# Designing a nanobody against a plant thioredoxin domain

Our target is the thioredoxin domain of 5'-adenylylsulfate reductase-like 4 from Arabidopsis thaliana.

Target sequence: GVESDERPRFVAVTEGDERWLQIALDMIHKNKCDYVALLFYASWCPFSRSFRPSFDVISSLYSSIPHFAIKESSIKPSTLSKYGVHGFPTLLLLNSTMRARYRGTRMLDSLVAFYSDVTG

Starting nanobody, numbered sequentially along the chain: QLQLVESGGGLVQAGGSLRLSCTASGRILLMGWFRQGPGKEREFVASIVSKIGRTYYADSVKGRFTISRDNAKNTLYLQMNSLKSEDTAVYYCAKITDVAGDDTELWVKAADVWGKGTRVTVSS

Predicted complex (target, then binder):
């Protein structure tokens, strides 16, 4: 319907699992958004916990991008391997043709630079 | 070089109000207020992310202090109401590199460019 062509603002991070990952990919495939952001995290990992506030802020700064936080325990190891997730946290920006992995720190300026470079 | 200049400090009676200002020489995405009371370590007061207006406050000031920003003037404000003697401190404006959420000590570690401070004294 008409609602499927809207580009809603995504100000809150969605806590996701295996199902939500598929939903995020479908959003790109159906042109509901140009990019999605996926944060793979583990609750037992201090680096994941310290990174999360920055992810929450960047999601509001780039509200045209849906942001998903995917807990390690809610996703199959084979799926993690498929996306090249070998450690936590891992942040990916995806579009229909590419996957960009963030390799920087939790510094907000570094995240802004990454998003700007990837999304143009 | 980024410069931060605080103003608005002074002597005020308990229960009173005061507004602090901080003018930045350049654009800053994440700024905040910190304070250092007599004989104490510097502590986080409040922060704000430009453009989206998301704010964070130390528990000790929630409901009494309001951080805000004027993008056109590149100026950060701290409105301090219902002041207590415990609020007596030198107040510093700072650029912050990392969002620390609930970790108040991490806010201090994430501040990398500091102003010279403005003194606030709350008399009983």
């Amino acid at each position: 319907g008409v609602e499927s062509d809207e580009r809603p603002r995504f100000v809150a991070v969605t806590e996701g699992d295996e199902r939500w990952l598929q939903i995020a990919l479908d959003m790109i495939h159906k042109n509901k958004c140009d990019y999605v952001a996926l944060l793979f995290y583990a609750s037992w990992c201090p680096f994941s916990r310290s990174f999360r506030p920055s992810f929450d802020v960047i999601s509001s700064l780039y509200s045209s991008i849906p942001h998903f936080a995917i807990k390690e325990s809610s996703i199959k190891p084979s799926t993690l391997s498929k996306y090249g997730v070998h450690g936590f946290p891992t942040l990916l920006l995806l579009n229909s043709t590419m996957r960009a992995r963030y390799r920087g720190t939790r510094m907000l300026d570094s995240l802004v630079a990454f998003y700007s470079d990837v999304t143009g | 070089q980024l410069q931060l200049v605080e103003s608005g400090g002074g002597l005020v009676q308990a229960g009173g109000s005061l507004r602090l200002s901080c003018t930045a020489s350049g654009r800053i995405l994440l700024m905040g207020w910190f304070r250092q009371g007599p004989g104490k370590e510097r502590e986080f007061v409040a922060s704000i992310v430009s453009k989206i207006g998301r704010t964070y406050y130390a528990d000790s000031v929630k409901g009494r202090f309001t951080i805000s920003r004027d993008n056109a003037k590149n100026t950060l404000y701290l409105q301090m109401n219902s002041l207590k003697s415990e609020d007596t401190a030198v107040y510093y404006c700072a650029k912050i590199t990392d969002v620390a959420g609930d970790d108040t000590e991490l806010w201090v570690k994430a501040a990398d460019v500091w102003g010279k401070g403005t003194r606030v004294t709350v008399s009983s």

Every structure and outcome we discuss comes from computation, and none has been measured at the bench.

## 1. D98F/A100P

As a result of D98F/A100P, predicted affinity increases. Both swaps sit in the binder's third binding loop, CDR3. D98 lies against the target's loop residues R106 and M107 and forms a salt bridge with the arginine. F98 gives up that bridge but keeps the packing, and an aromatic ring is a plausible partner for those long side chains. Position 100 only grazes target P53, whether as alanine or proline.

Elsewhere, binder L30 and V99 gain contact with target L108, and V99 gains a backbone hydrogen bond to target S54. This variant alone cannot divide the credit between its swaps. We carry both forward in the template, our best design so far.

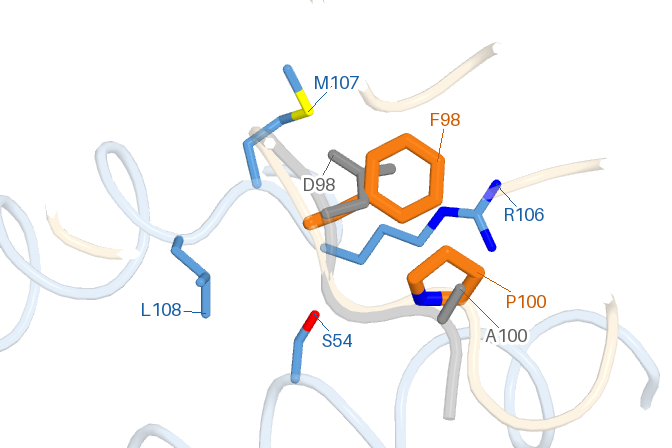
D98F/A100P with target S54, R106, M107 and L108, showing old side chains in gray, new ones in orange and target residues in blue. Only one of the repeated predictions is pictured each time, with dashes for its possible hydrogen bonds; some don't hold up in repeat predictions, and the text doesn't count them.

## 2. K51G

Next we assess K51G, and its predicted binding is on par with the template's. Neither lysine nor glycine at this CDR2 position holds a steady contact with the target, which probably explains why the side chain is dispensable. The template keeps K51.

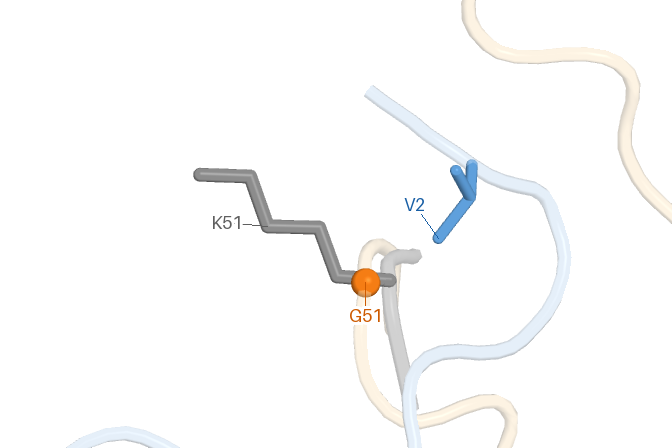
The K51G swap, shown with target V2.

## 3. E105R

Now, when it comes to E105R, modelled binding gets better. This swap reverses a charge in CDR3, yet neither residue makes lasting contact with the target, so the contacts do not explain the gain. Longer-range electrostatics or a change in the loop's preferred shape might contribute. R105 joins the template.

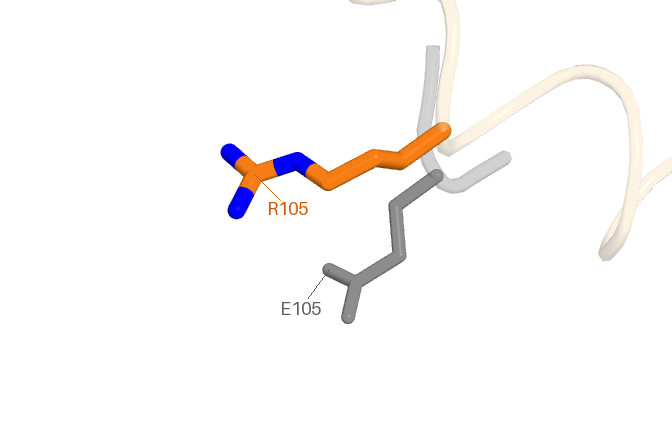
The E105R swap, with no target residue near enough to draw.

## 4. D103N

We evaluate D103N, and the computed verdict is that it makes little difference. Asparagine removes the charge while keeping roughly the same shape, and neither residue engages the target from this part of CDR3. Binder T97 loses its packing against target M107, at no evident cost. We stay with D103.

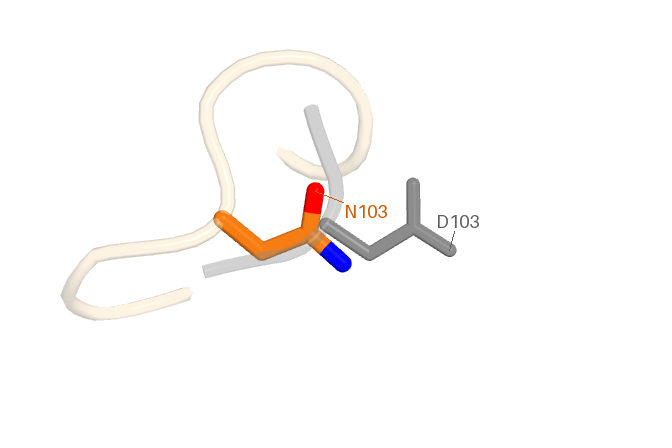
The D103N swap, with no target residue close enough to show.

## 5. F98G

Our next variant is F98G, and relative to the template, predicted binding deteriorates sharply. Where phenylalanine rests against target R106 and M107, glycine has no side chain to offer, and it may also loosen the loop. That is an inference, because the prediction cannot place this variant reliably on the target. F98 stays.

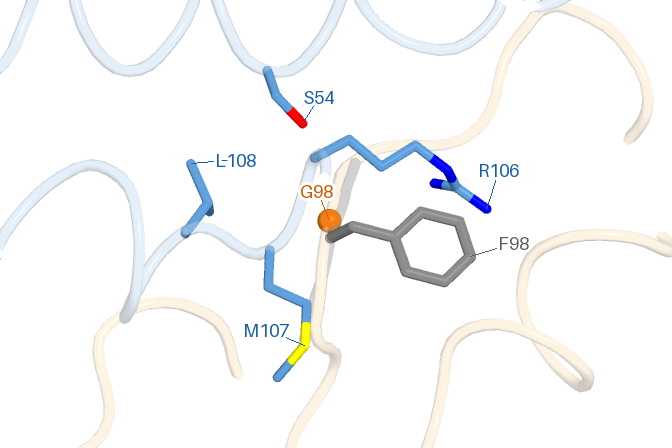
The F98G swap, shown with target S54, R106, M107 and L108.

## 6. L106E

If we introduce L106E, binding is predicted to improve. Mind the numbering, because both partners here are residue 106. In the template, the binder's leucine has no stable contact with the target, whereas glutamate forms a salt bridge with target R106.

That arginine now has binder F98 for packing and binder E106 for charge pairing, a division of labor that probably accounts for the gain. E106 enters the template.

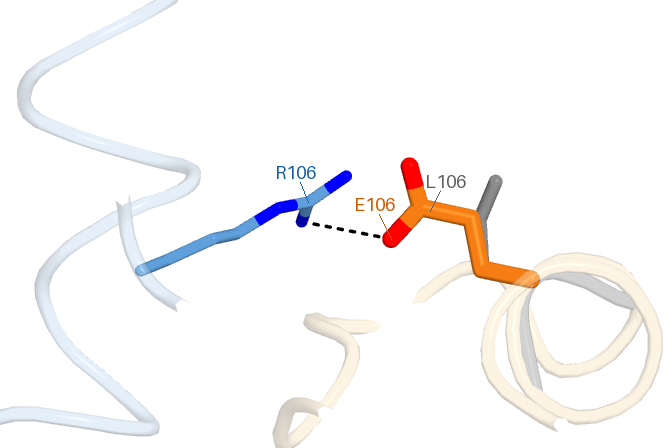
The binder's L106E swap beside target R106.

## 7. V99F

As a result of V99F, predicted affinity drops steeply. This CDR3 valine nestles against P53, S54 and V57 on a target helix. Phenylalanine keeps the backbone hydrogen bond to S54, but packs against only P53 and V57. The binder also shifts on the target, and its R54 loses contact with target V57. The ring seems too bulky for this spot, and we keep V99.

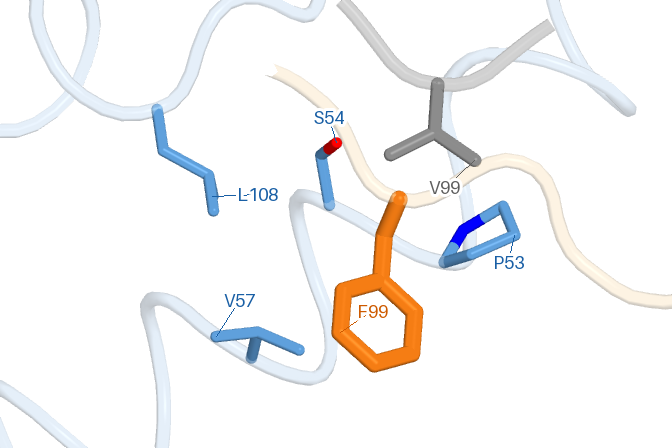
The V99F swap, shown with target P53, S54, V57 and L108.

## 8. L29F/V99I

Here we assess L29F/V99I, whose modelled binding is far weaker than the template's. In CDR1, L29 touches target L61 and L108, while F29 leaves both for target V112. In CDR3, I99 still meets target P53 and V57, but loses both the packing and the backbone hydrogen bond with target S54.

Both swaps are hydrophobic and both add bulk, which suggests a problem of shape. We cannot tell how much each one costs, and we adopt neither.

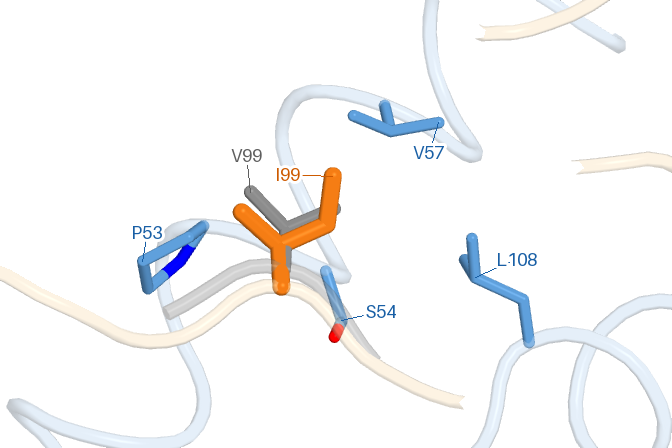
The V99I swap of L29F/V99I, shown with target P53, S54, V57 and L108.

## 9. V99Q

Now, with V99Q, predicted binding gets worse. Glutamine preserves valine's contacts with target P53, S54 and V57, including the backbone hydrogen bond. Over in CDR2, binder V49 picks up target L61, while binder R54 lets go of target V57.

These contacts give no clear explanation. Still, every replacement we have seen at 99 is larger than valine, so limited room is a reasonable guess, and partly burying a polar amide may carry its own cost. V99 remains.

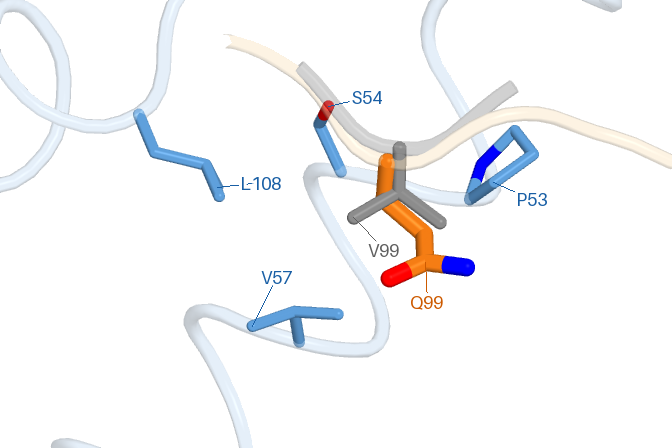
The V99Q swap, shown with target P53, S54, V57 and L108.

## 10. F98D/E106L

We evaluate F98D/E106L, and the computed verdict is strongly detrimental. Both positions return to their starting residues, so the salt bridge to target R106 moves from binder position 106 back to 98. D98 lacks the ring's contact with target M107. Binder V99 also loses its packing and hydrogen bond with target S54, and binder R54 comes away from target V57.

A bridge from position 98 apparently cannot make up for all this, though the pair leaves each swap's share open. The template stands.

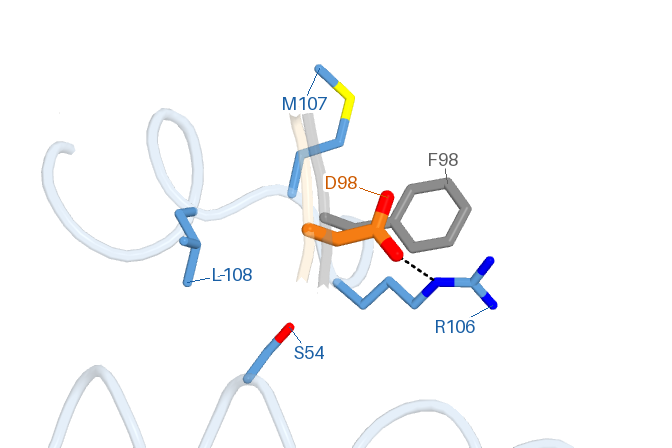
The F98D swap of F98D/E106L, shown with target S54, R106, M107 and L108.

## 11. I52M

We turn to I52M, where predicted binding deteriorates greatly relative to the template. This CDR2 isoleucine sits against S60 and L61 on the target helix. Methionine retains only S60, and binder R54 again loses target V57. The compact, branched isoleucine probably fits against L61 better than a long, flexible chain can. We keep I52.

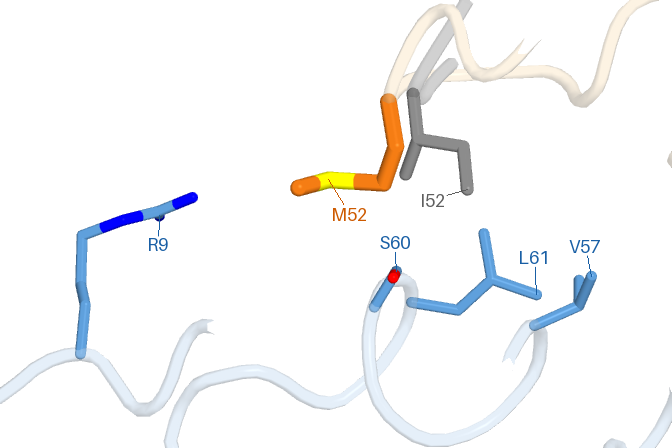
The I52M swap, shown with target R9, V57, S60 and L61.

## 12. T97W

If we put T97W into the binder, binding is expected to weaken a great deal. Locally, little changes: both CDR3 residues lean on target M107 and form a hydrogen bond with target L108, backbone to backbone. However, binder V99 no longer packs against target S54. The large indole may nudge the loop out of position, though the contacts only partly explain so large a loss. T97 stays.

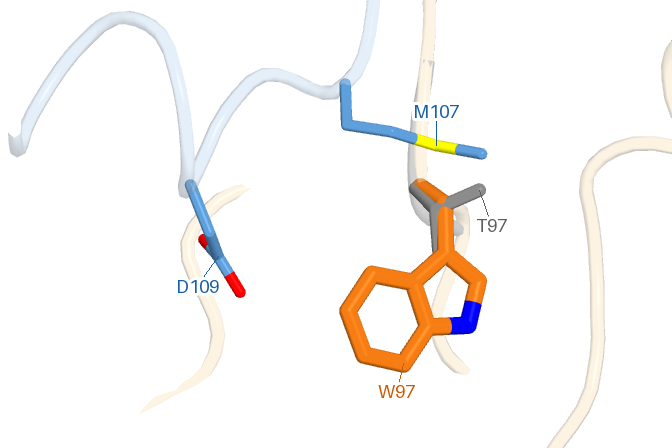
The T97W swap, shown with target M107 and D109.

## 13. F98D

As a result of F98D alone, computed affinity falls sharply. Aspartate forms a salt bridge with target R106 but gives up M107. Once more, binder V99 loses its hold on target S54, and binder R54 on target V57. New contacts appear, from binder F44 and Y56 to target V2 and between the backbones of binder T55 and target D5, but they do not compensate.

Because E106 stays in place, this variant isolates position 98. We can infer that in this template the ring's packing is worth more than aspartate's charge, perhaps because it also steadies neighboring V99. We retain F98.

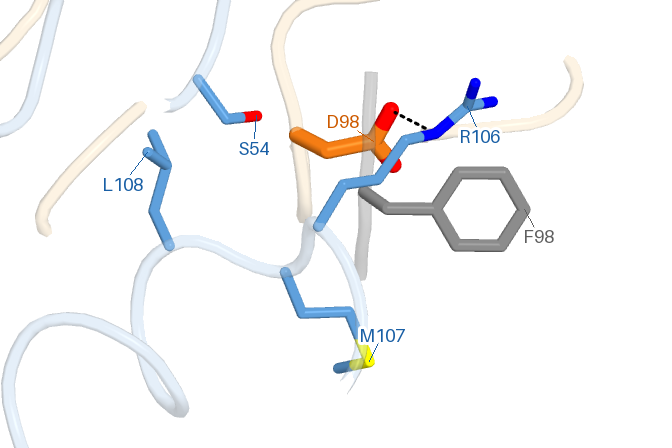
The single F98D swap, shown with target S54, R106, M107 and L108.

## 14. L30Y

The variant we assess now is L30Y, and its predicted binding is weaker than the template's. Leucine and tyrosine both reach target L108 from CDR1, so the contacts leave the difference unexplained. A larger ring with a polar hydroxyl may simply suit that aliphatic surface less well. L30 remains.

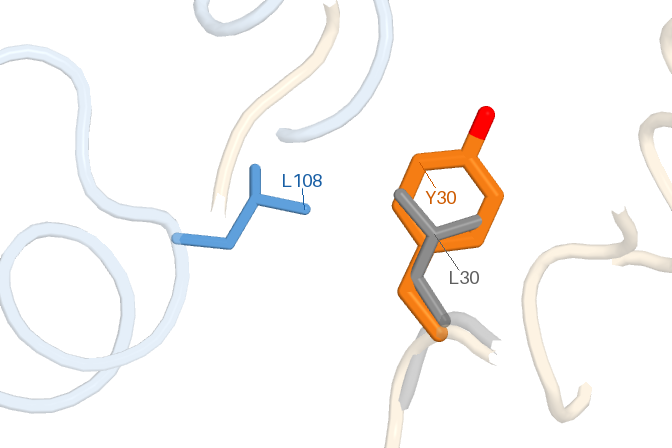
The L30Y swap beside target L108, with the old binder overlaid on the new pose.

## 15. L29Q

When it comes to L29Q, modelled binding gets much worse. Binder L29 spans target L61 and L108, whereas glutamine leaves them and merely brushes target D109 and V112. Binder V99 also loses its packing against target S54.

Recall that F29 leaves the same leucines in the double variant. Together, these results suggest that the site needs both the shape and the nonpolar character of leucine. We keep L29.

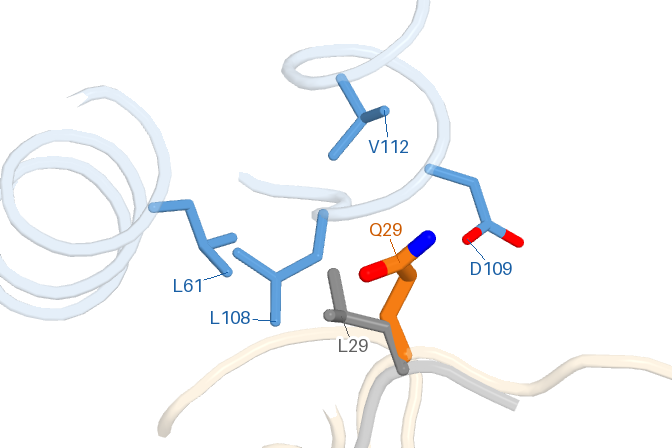
The L29Q swap, shown with target L61, L108, D109 and V112.

## 16. R54S

We evaluate R54S, and the predicted effect is detrimental. The binder's CDR2 arginine lies along target V57 and hydrogen-bonds to target S60. Serine can form hydrogen bonds too, but it is probably too short to reach, and it makes no consistent contact. R54 stays.

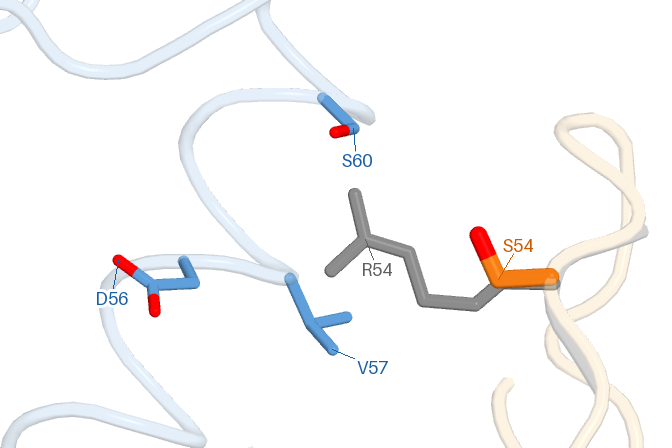
The binder's R54S swap, shown with target D56, V57 and S60.

## What this target wants from a binder

Our best design overall is D98F/A100P/E105R/L106E. It is predicted to bind far better than the starting nanobody, and its interface is modelled with confidence.

Final sequence: QLQLVESGGGLVQAGGSLRLSCTASGRILLMGWFRQGPGKEREFVASIVSKIGRTYYADSVKGRFTISRDNAKNTLYLQMNSLKSEDTAVYYCAKITFVPGDDTREWVKAADVWGKGTRVTVSS

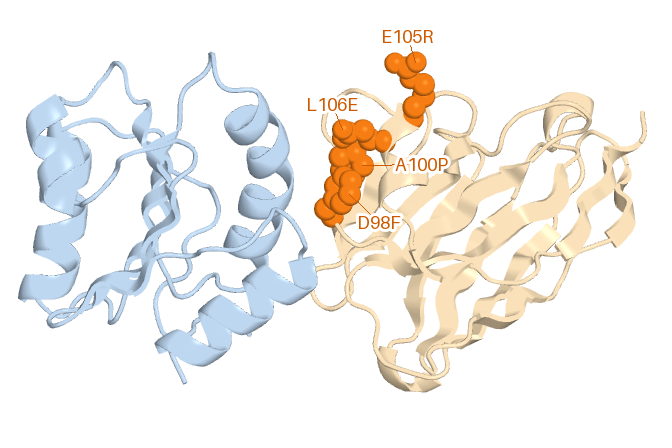
The whole final complex, with the target in pale blue, the binder in pale orange and the side chains of D98F/A100P/E105R/L106E as orange spheres.

At the target's R106 and M107 loop, the predictions favor an aromatic ring at binder position 98, with an acidic residue at binder position 106 supplying the salt bridge. Next door, the small binder T97 pairs its backbone with target L108. Binder K95 forms a salt bridge with target D109, although no swap tests it.

Along the target helix from P53 to L61, they favor a compact valine at binder position 99, a branched isoleucine at 52 and a long, hydrogen-bonding arginine at 54, with the untested V49 adding contact to target V57. Binder L29 links target L61 and L108, and binder L30 adds nonpolar packing against L108.

Away from the direct contacts, the predictions prefer arginine to glutamate at binder position 105 for reasons that remain unclear, and they are indifferent to K51G and D103N. P100 comes along without a test of its own.

They argue against extra bulk at binder positions 30, 97 and 99, glutamine at 29, methionine at 52, a short side chain at 54 and losing the ring at 98. On this surface, the predictions favor hydrophobic side chains that match the size and shape of each site.